Target, acyl carrier protein from Pseudomonadota: MSDTPIRDTVLRALGEAVPDADVGHLDPDRRLRDQLDYFDSIDFLNFVEGLHKAFNLDIPERDYPQLATLAGCIDYLQTRLAAR

Starting nanobody: QVQLQESGGGLEQAGDSLRLSCAASGLTSDVLLSGWFRQAPGKEREFVAYIKSYNGRKYYTNSVKGRFTISRDNAKNTVYLQMNSLKPEDTAVYYCAREVKYRVGGGTESEFYWGQGTQVTVSS

Co-folded model of the target and the binder:
């Protein structure tokens, strides 16, 4: 079974944070900032808050660099969820 | 070098209005957002209002919706915050901010620029 439930939840949170974004064609290994036109720092914080709520998981600022790509988000969440 | 200069802060009574201005100079790259943040004593800086540059949409924190209006004059590189129906809870240092996008090598980077802040004090 793939990581599709985590991935789908991440994409939903991203689409809510950036409603004008096309989240259906993201390269998982490229930075979100490089693929999403006009992705600003407030959008990122709203995205992180969306992940916090969806997974009931505190995401400290020191971990934000791990969330730069879709693949990074999925890996980070898999690790954090497995540890709880 | 990007520089931001706020003006318009002061002492007001609850229910009064105040207009803040923020003029920018040295902008040579794409602006992602322009906005206002505030910091009350002993609290972390919080977002108040901002405008996304590409579509002009305006966003407000819940506590100021219906009372504050952000606007811009692109010809003057100036952003305004009209603050109506002021409350003591609005007391803070208000900071103008811009997030600026630029390309470095093969990637996109951004940087926040801040003004020095202007004090707004609202007495009950």
């Amino acid at each position: 079974m793939s990581d599709t439930p985590i991935r789908d939840t991440v994409l939903r949170a991203l689409g809510e944070a950036v409603p004008d974004a096309d989240v259906g064609h993201l390269d998982p290994d490229r930075r979100l900032r490089d693929q999403l036109d006009y992705f600003d720092s407030i959008d990122f914080l709203n995205f992180v808050e969306g992940l916090h709520k969806a997974f009931n998981l505190d995401i400290p600022e020191r971990d934000y660099p791990q969330l730069a790509t879709l693949a990074g988000c999925i890996d980070y969440l898999q690790t954090r969820l497995a540890a709880r | 070098q990007v520089q931001l200069q706020e003006s318009g802060g002061g002492l007001e009574q609850a229910g009064d209005s105040l207009r803040l201005s923020c003029a920018a100079s040295g902008l040579t790259s794409d602006v992602l957002l322009s906005g206002w943040f505030r910091q009350a004593p002993g609290k972390e800086r919080e977002f108040v209002a901002y405008i996304k540059s590409y579509n002009g949409r305006k966003y407000y924190t819940n506590s100021v919706k219906g009372r504050f209006t952000i606007s811009r004059d692109n010809a003057k590189n100036t952003v305004y915050l009209q603050m109506n129906s002021l409350k003591p809870e609005d007391t803070a240092v208000y900071y103008c901010a811009r997030e600026v996008k630029y390309r470095v090598g093969g990637g996109t980077e951004s940087e926040f620029y801040w003004g020095q802040g202007t004090q707004v004090t609202v007495s009950s």

The site combined the target's helical residues A17, R33, D34, S41, I42 and D43 with its loop residues V18, D20, R31, D37, Y38, F39 and D40. It was largely acidic, with nonpolar side chains among the aspartates and two arginines to one side. The nanobody approached it with all three binding loops, CDR1 to CDR3. Residues are numbered sequentially along each chain, rather than by an antibody scheme.

All structures and binding outcomes here were computed, not measured. Each round introduced mutations into the reference, the best nanobody so far, beginning with the starting sequence.

## Round 1

L32W enlarged a CDR1 leucine that lay against target Y38 and D40, while N55D charged a CDR2 asparagine that hydrogen-bonded to target D20. Relative to the reference, the pair weakened the predicted association. The variant could not be placed reliably on the target. Tryptophan may have been too bulky, or the new aspartate may have repelled D20.

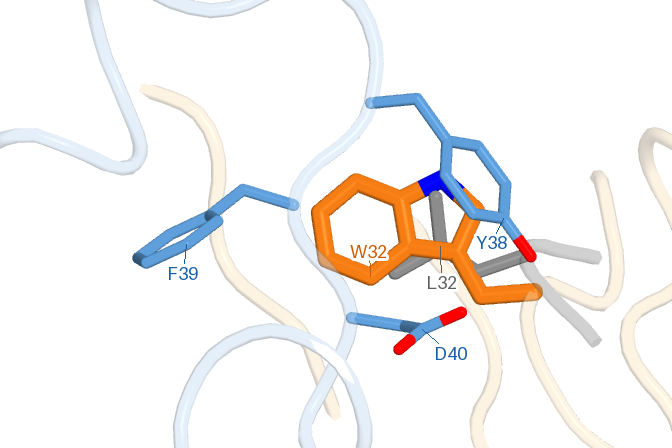
Close-up of L32W near target Y38, F39 and D40, with the old side chain gray, the new one orange and target residues blue. Here and below, any dashes link polar atoms that lie close in one sampled model; a bond that most other predictions lack is treated as absent in the text.

## Round 2

Y54I removed a CDR2 tyrosine that hydrogen-bonded to target D20 and rested on Y38. In CDR3, T108W replaced a threonine with backbone hydrogen bonds to target R31 and D34, and E109L removed a salt bridge to R31. Predicted binding was judged worse, and no dependable pose emerged. Neither isoleucine nor leucine could supply the polar side-chain bonds given up, a plausible cost.

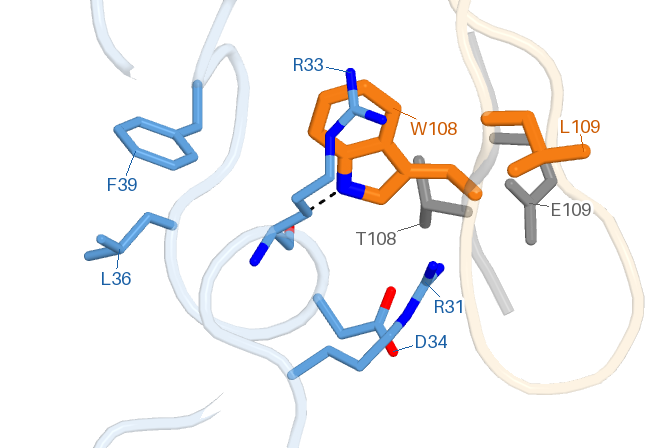
T108W and E109L beside target R31, R33, D34, L36 and F39.

## Round 3

L33F changed a CDR1 leucine touching target D40 and I42, Y50N shortened a CDR2 tyrosine resting on I42, and Y54I again removed the hydrogen bond to target D20. Predicted affinity worsened, with the binding geometry left uncertain. Reshaping both residues that covered I42 may have spoiled the fit, although Y54I could also have contributed.

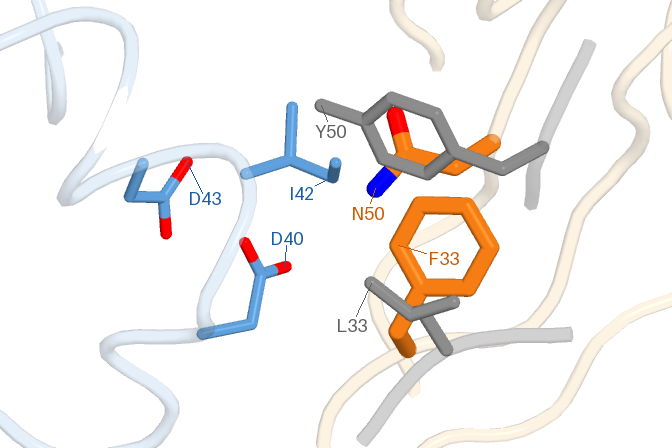
L33F and Y50N beside target D40, I42 and D43.

## Round 4

Y50R replaced the tyrosine on target I42. It came with G107Y, at a CDR3 glycine grazing target R31 and D34, and F112T, at a CDR3 phenylalanine lying on target S41. The variant was predicted to roughly preserve affinity, so the reference stood.

R50 kept the I42 contact and formed salt bridges with target D40 and D43. Y107 lay against target R31, and binder R57 paired with target D20, but T112 had no lasting contact. Gains and losses may have cancelled.

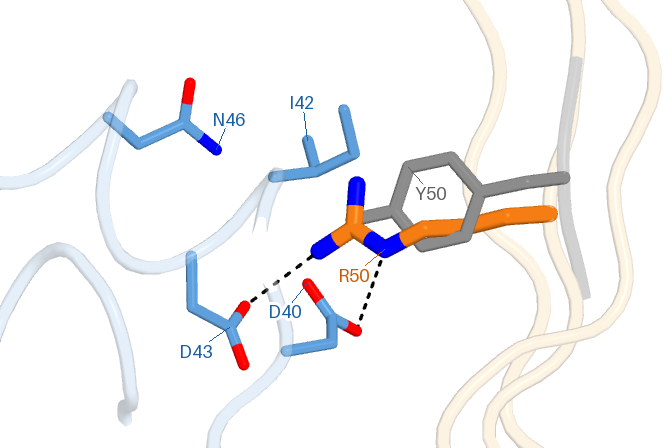
Y50R beside target D40, I42, D43 and N46.

## Round 5

L33K put a charge in place of the leucine against target D40 and I42, and Y54V removed the tyrosine contacting target D20 and Y38. Given these mutations, binding was expected to be greatly diminished. No reliable complex was obtained. Even beside an aspartate, lysine may have been costly to bury against I42, and valine offered D20 no hydrogen bond.

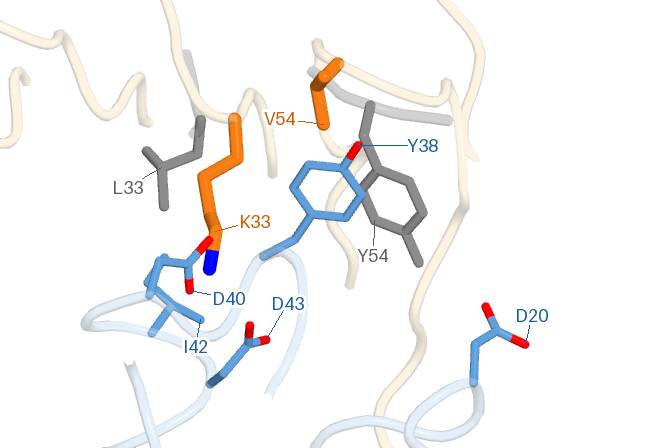
L33K and Y54V beside target D20, Y38, D40, I42 and D43.

## Round 6

K52S removed a CDR2 lysine that formed salt bridges with target D40 and D43 and hydrogen-bonded to the Y38 backbone. Y50V trimmed the residue on target I42, and E109W removed the glutamate paired with target R31. Were the nanobody to take on all three, the predicted result would be a loss of binding. Its placement became uncertain, perhaps because charge pairing was lost in both CDR2 and CDR3.

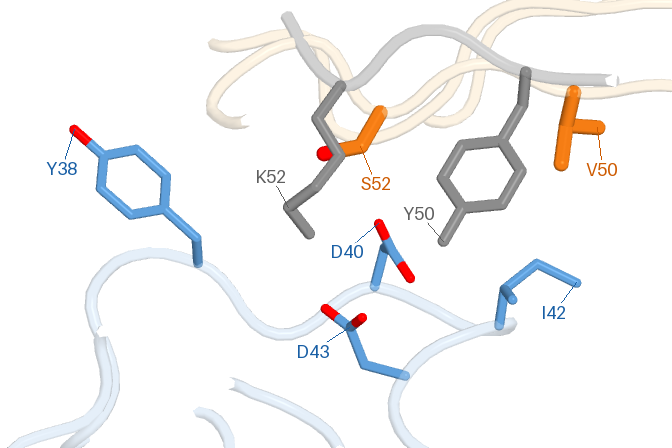
K52S and Y50V beside target Y38, D40, I42 and D43.

## Round 7

Y54H exchanged the ring contacting target D20 and Y38, and S110N altered a CDR3 serine that brushed target R33 and S41. Together they left the predicted association essentially unaltered and were not retained.

Histidine, also a polar aromatic residue, reproduced both tyrosine contacts, which probably explained the tolerance. N110 only skimmed target F39 and S41, while binder R57 paired with target D20.

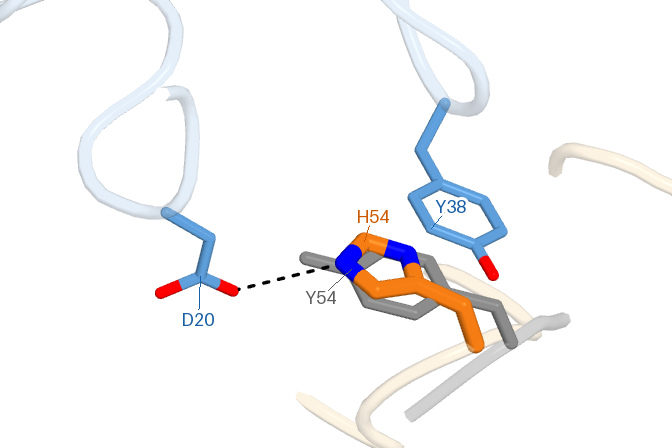
Y54H beside target D20 and Y38.

## Round 8

L32Q made the leucine on target Y38 and D40 polar. G107E and S110M changed residues lightly touching target R31 and D34, and R33 and S41, respectively. Against the reference, modelled binding was judged worse.

Q32 left Y38 and only grazed target D37 and D40. E107 gained a salt bridge to target R31 but sat near the like-charged D34. M110 reached target D40, and binder T108 added a backbone hydrogen bond to target R33. Lost packing and charge repulsion may have outweighed these additions.

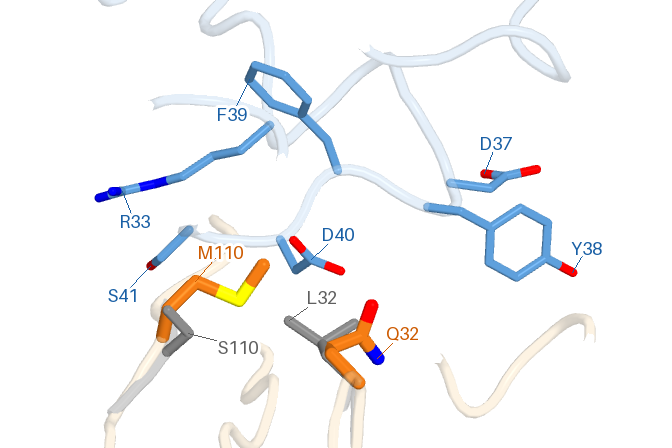
L32Q and S110M beside target R33, D37, Y38, F39, D40 and S41.

## Round 9

K52S again removed the lysine paired with target D40 and D43, while Y54R replaced the tyrosine on target D20 and Y38. Predicted affinity fell, and no trustworthy pose was found. A positive charge at position 54 apparently could not substitute for the one at 52, though the two effects were not separated.

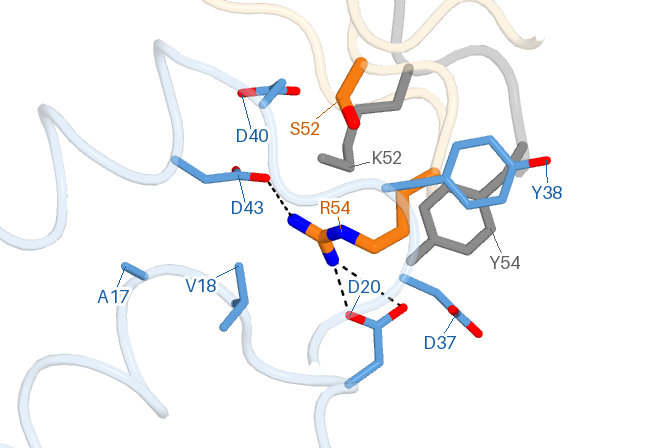
Y54R and K52S beside target A17, V18, D20, D37, Y38, D40 and D43.

## Round 10

L33I shifted the branch point of the side chain against target D40 and I42, and F112W enlarged the ring on target S41. The pair was predicted to enhance affinity and became the reference.

I33 kept the leucine's contacts. W112 still lay on S41 and now also hydrogen-bonded to it, which phenylalanine's ring could not do, and binder R57 paired with target D20. The extra bond or a closer fit at position 33 may have helped.

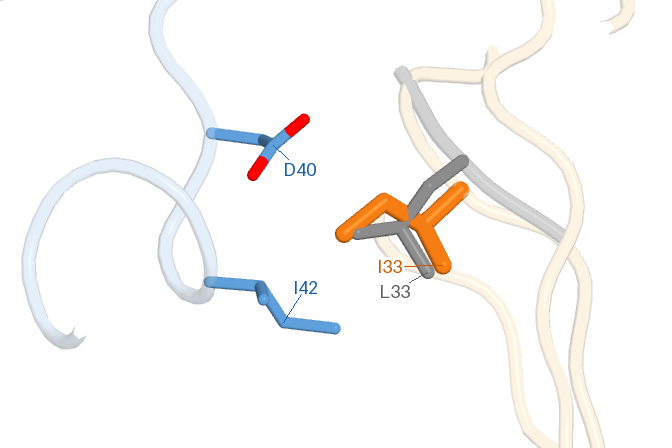
L33I beside target D40 and I42.

## Round 11

I33V shortened the residue against target D40 and I42, Y54W enlarged the ring contacting target D20 and Y38, and R57K changed the CDR2 arginine paired with D20. With these mutations, diminished binding was expected.

V33 kept its partners and W54 lay against D20 and Y38, but the hydrogen bond to D20 disappeared and K57 made no persistent contact. Losing both polar links to D20 may have cost more than a new hydrogen bond from binder T108 to target D34 returned.

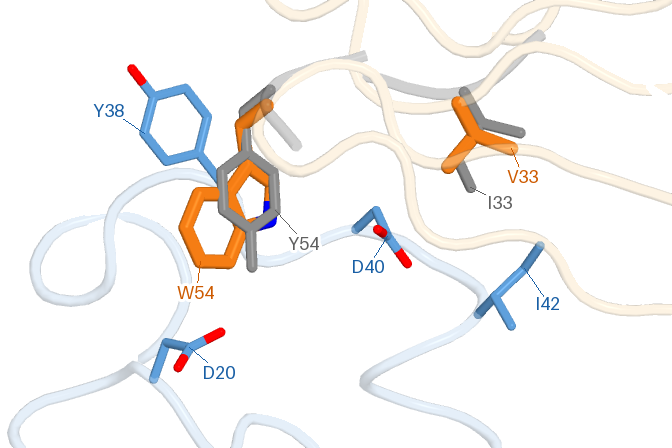
Y54W and I33V beside target D20, Y38, D40 and I42.

## Round 12

L32Y replaced the leucine on target Y38 and D40, Y50M the tyrosine on target I42, and Y54K the tyrosine on target D20 and Y38. Adopting them would, by prediction, weaken binding.

All three kept their partners, with Y32 adding a backbone hydrogen bond to Y38 and K54 a salt bridge to D20. Other binder residues gained packing on target S41 and I42, while binder R57 lost D20 and binder E99 moved off D40. These mixed changes did not clearly explain the decline.

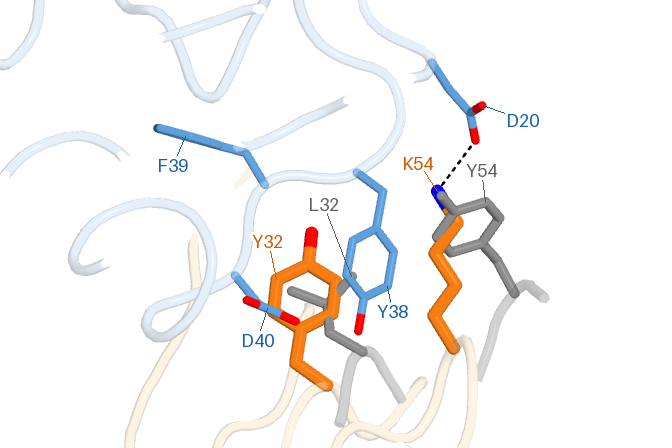
L32Y and Y54K beside target D20, Y38, F39 and D40.

## Round 13

Y54R again replaced the tyrosine on target D20 and Y38. It was joined by K101Q, at a CDR3 lysine grazing Y38, and T108L, at the threonine whose backbone bonded to target R31 and D34. The set strengthened the predicted association and was carried forward as the reference.

R54 lay against target V18 and Y38, hydrogen-bonded to the Y38 backbone and formed salt bridges with D40 and D43. The L108 backbone additionally bonded to target R33, while Q101 remained peripheral. Binder R57 lost its salt bridge, and W112 its packing on target S41. Unlike in round 9, K52 was present, so arginine may have reinforced it, although no mutation was tested alone.

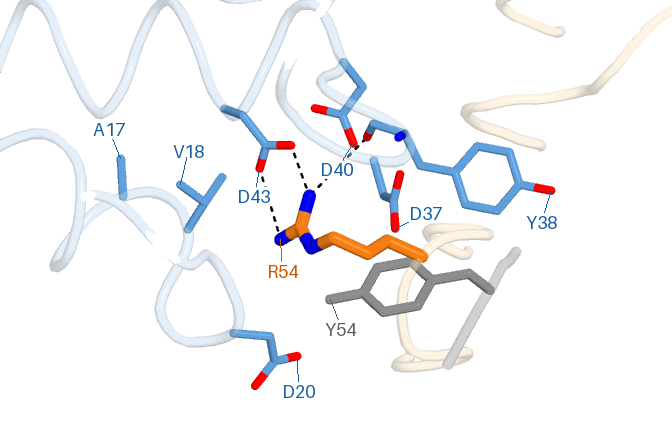
Y54R beside target A17, V18, D20, D37, Y38, D40 and D43.

## Round 14

L32F replaced the leucine on target Y38 and D40, and E109Y removed a glutamate now paired with both target R31 and R33. Predicted binding was judged far worse, with no well-defined pose. Lost salt bridges, a poorly fitting ring at position 32, or both could have been responsible.

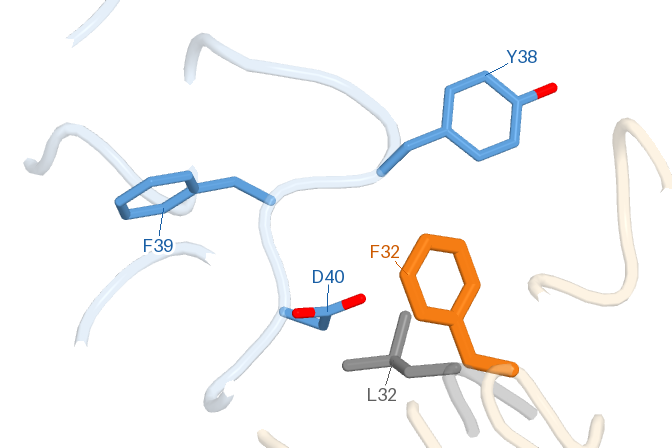
L32F beside target Y38, F39 and D40.

## Round 15

L32R and I33V changed the CDR1 residues against target Y38, D40 and I42. E99W replaced a CDR3 glutamate that sat near the like-charged target D40 and hydrogen-bonded to the side chain and backbone of target S41. Predicted affinity dropped sharply, and the variant had no convincing placement. Any relief of repulsion was probably outweighed by lost hydrogen bonds or disturbed packing.

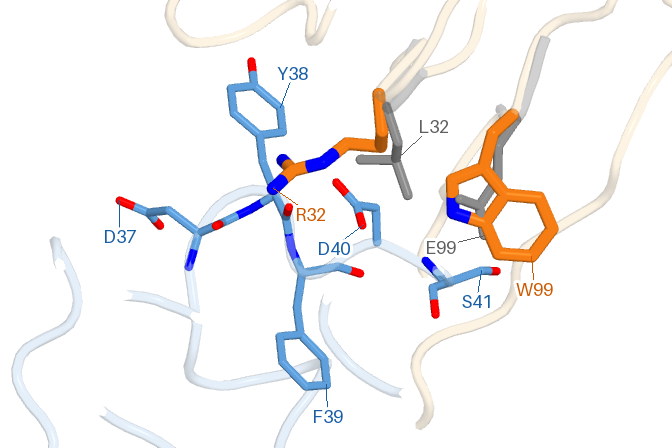
E99W and L32R beside target D37, Y38, F39, D40 and S41, with the variant superimposed on the earlier design's pose.

## Round 16

I33H made the residue against target D40 and I42 polar, K52N removed salt bridges to target D40 and D43, and S53W enlarged a CDR2 serine skimming target Y38. The variant was predicted to lower affinity greatly, and its orientation was unresolved. As in rounds 6 and 9, losing K52 may have mattered, here alongside possible crowding.

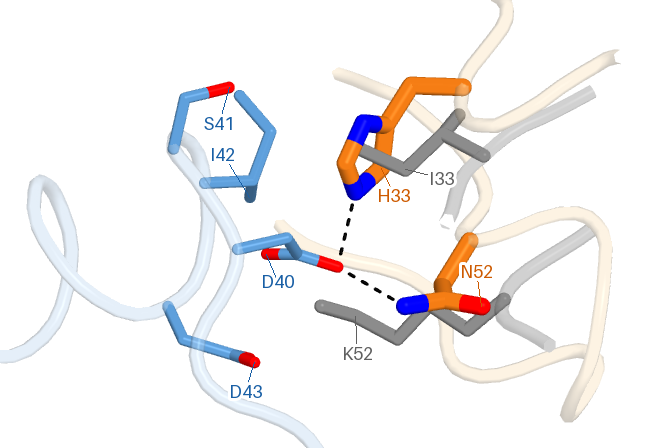
I33H and K52N beside target D40, S41, I42 and D43.

## Round 17

In CDR1, D30T neutralized an aspartate resting on target Y38, and S29G changed a serine with no lasting target contact. E111Y replaced a similarly unengaged CDR3 glutamate. Given these mutations, binding was expected to improve, and the variant became the reference.

T30 stayed on Y38, while G29 and Y111 remained unengaged, so direct contacts did not explain the gain. Removing two negative charges may have eased the approach to an acidic target.

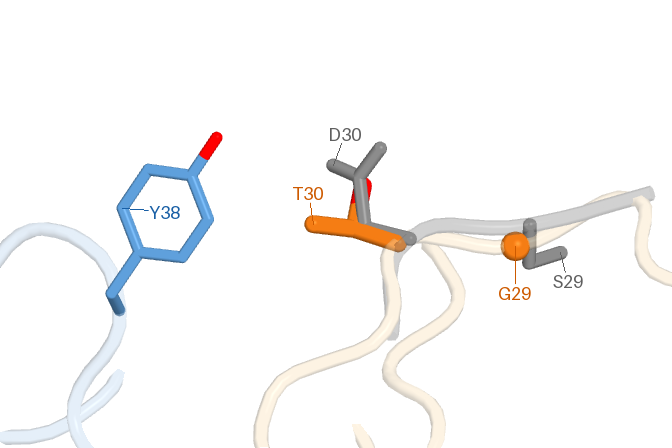
D30T and S29G beside target Y38.

## Round 18

T30E returned a negative charge to the position on target Y38. R54Y restored tyrosine in place of an arginine that now touched target V18 and Y38 and paired with D20 and D43. Taking on both would leave predicted binding about the same, so the reference was kept.

E30 only brushed Y38, and Y54 recovered its original contacts with D20 and Y38. Binder W112 settled back onto target S41, while binder S53 lost its packing on Y38. Arginine thus seemed dispensable, and charge alone seemed an incomplete explanation for round 17.

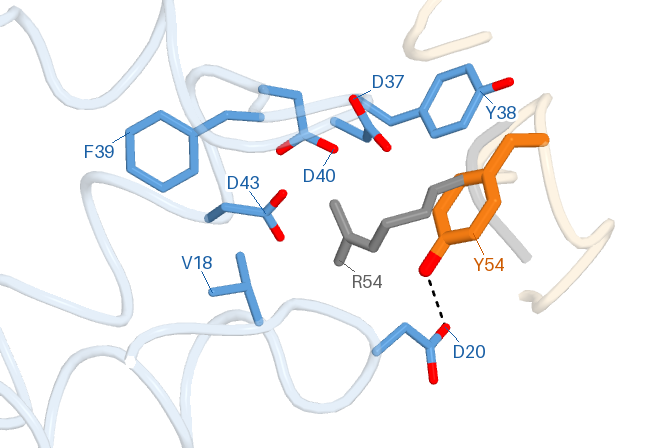
R54Y beside target V18, D20, D37, Y38, F39, D40 and D43.

## Round 19

T30D, I33L and W112F restored three starting residues, at positions that respectively touched target Y38, lay against D40 and I42, and grazed S41. Relative to the reference, they greatly weakened the predicted association.

D30 made only slight contact with Y38, while L33 and F112 kept their predecessors' partners. Such small differences did not account for so large a loss, but the result suggested that at least one of T30, I33 and W112 mattered.

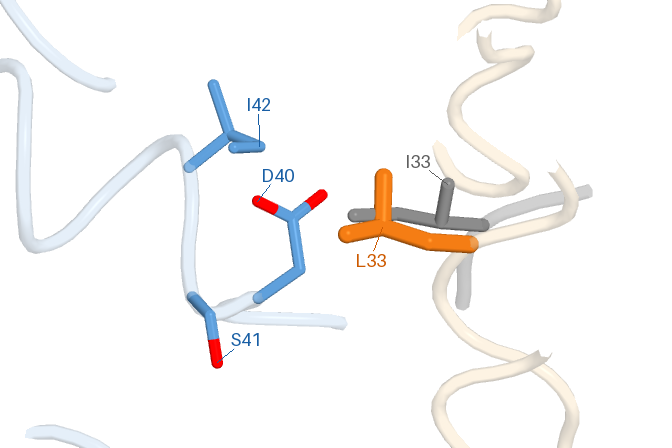
I33L beside target D40, S41 and I42.

## The resulting design

The best design was the round 17 variant: QVQLQESGGGLEQAGDSLRLSCAASGLTGTVLISGWFRQAPGKEREFVAYIKSRNGRKYYTNSVKGRFTISRDNAKNTVYLQMNSLKPEDTAVYYCAREVQYRVGGGLESYWYWGQGTQVTVSS

It carried S29G, D30T, L33I, Y54R, K101Q, T108L, E111Y and F112W. Its predicted binding was far better than that of the starting nanobody, and its interface was modelled with moderate confidence.

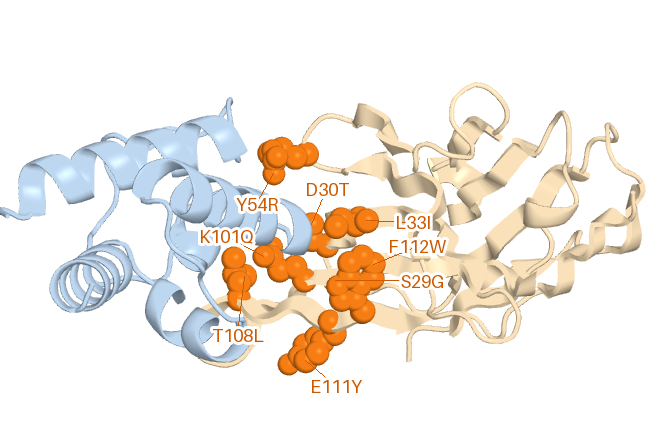
The final complex, with the target pale blue, the nanobody pale orange and side chains that differ from the start as orange spheres.

Because mutations always came in groups, preferences at single positions remained inferences. The predictions favored aliphatic packing by binder L32 and I33 against target Y38, D40 and I42, with Y50 also covering I42. They favored lysine at binder position 52, facing target D40 and D43, and a residue at 54 that could both pack on target Y38 and bond to D20. Arginine, tyrosine and histidine each served there, although lysine made similar contacts in a variant that ranked lower.

In CDR3, the predictions favored keeping E99 hydrogen-bonded to target S41, E109 paired with target R31 and R33, and the backbone at 108 bonded to R31, R33 and D34. T30, I33 and W112 were best retained together. They disfavored combinations that removed K52, E99 or E109, replaced L32, put a ring or a charge at 33, or placed a small aliphatic residue at 54.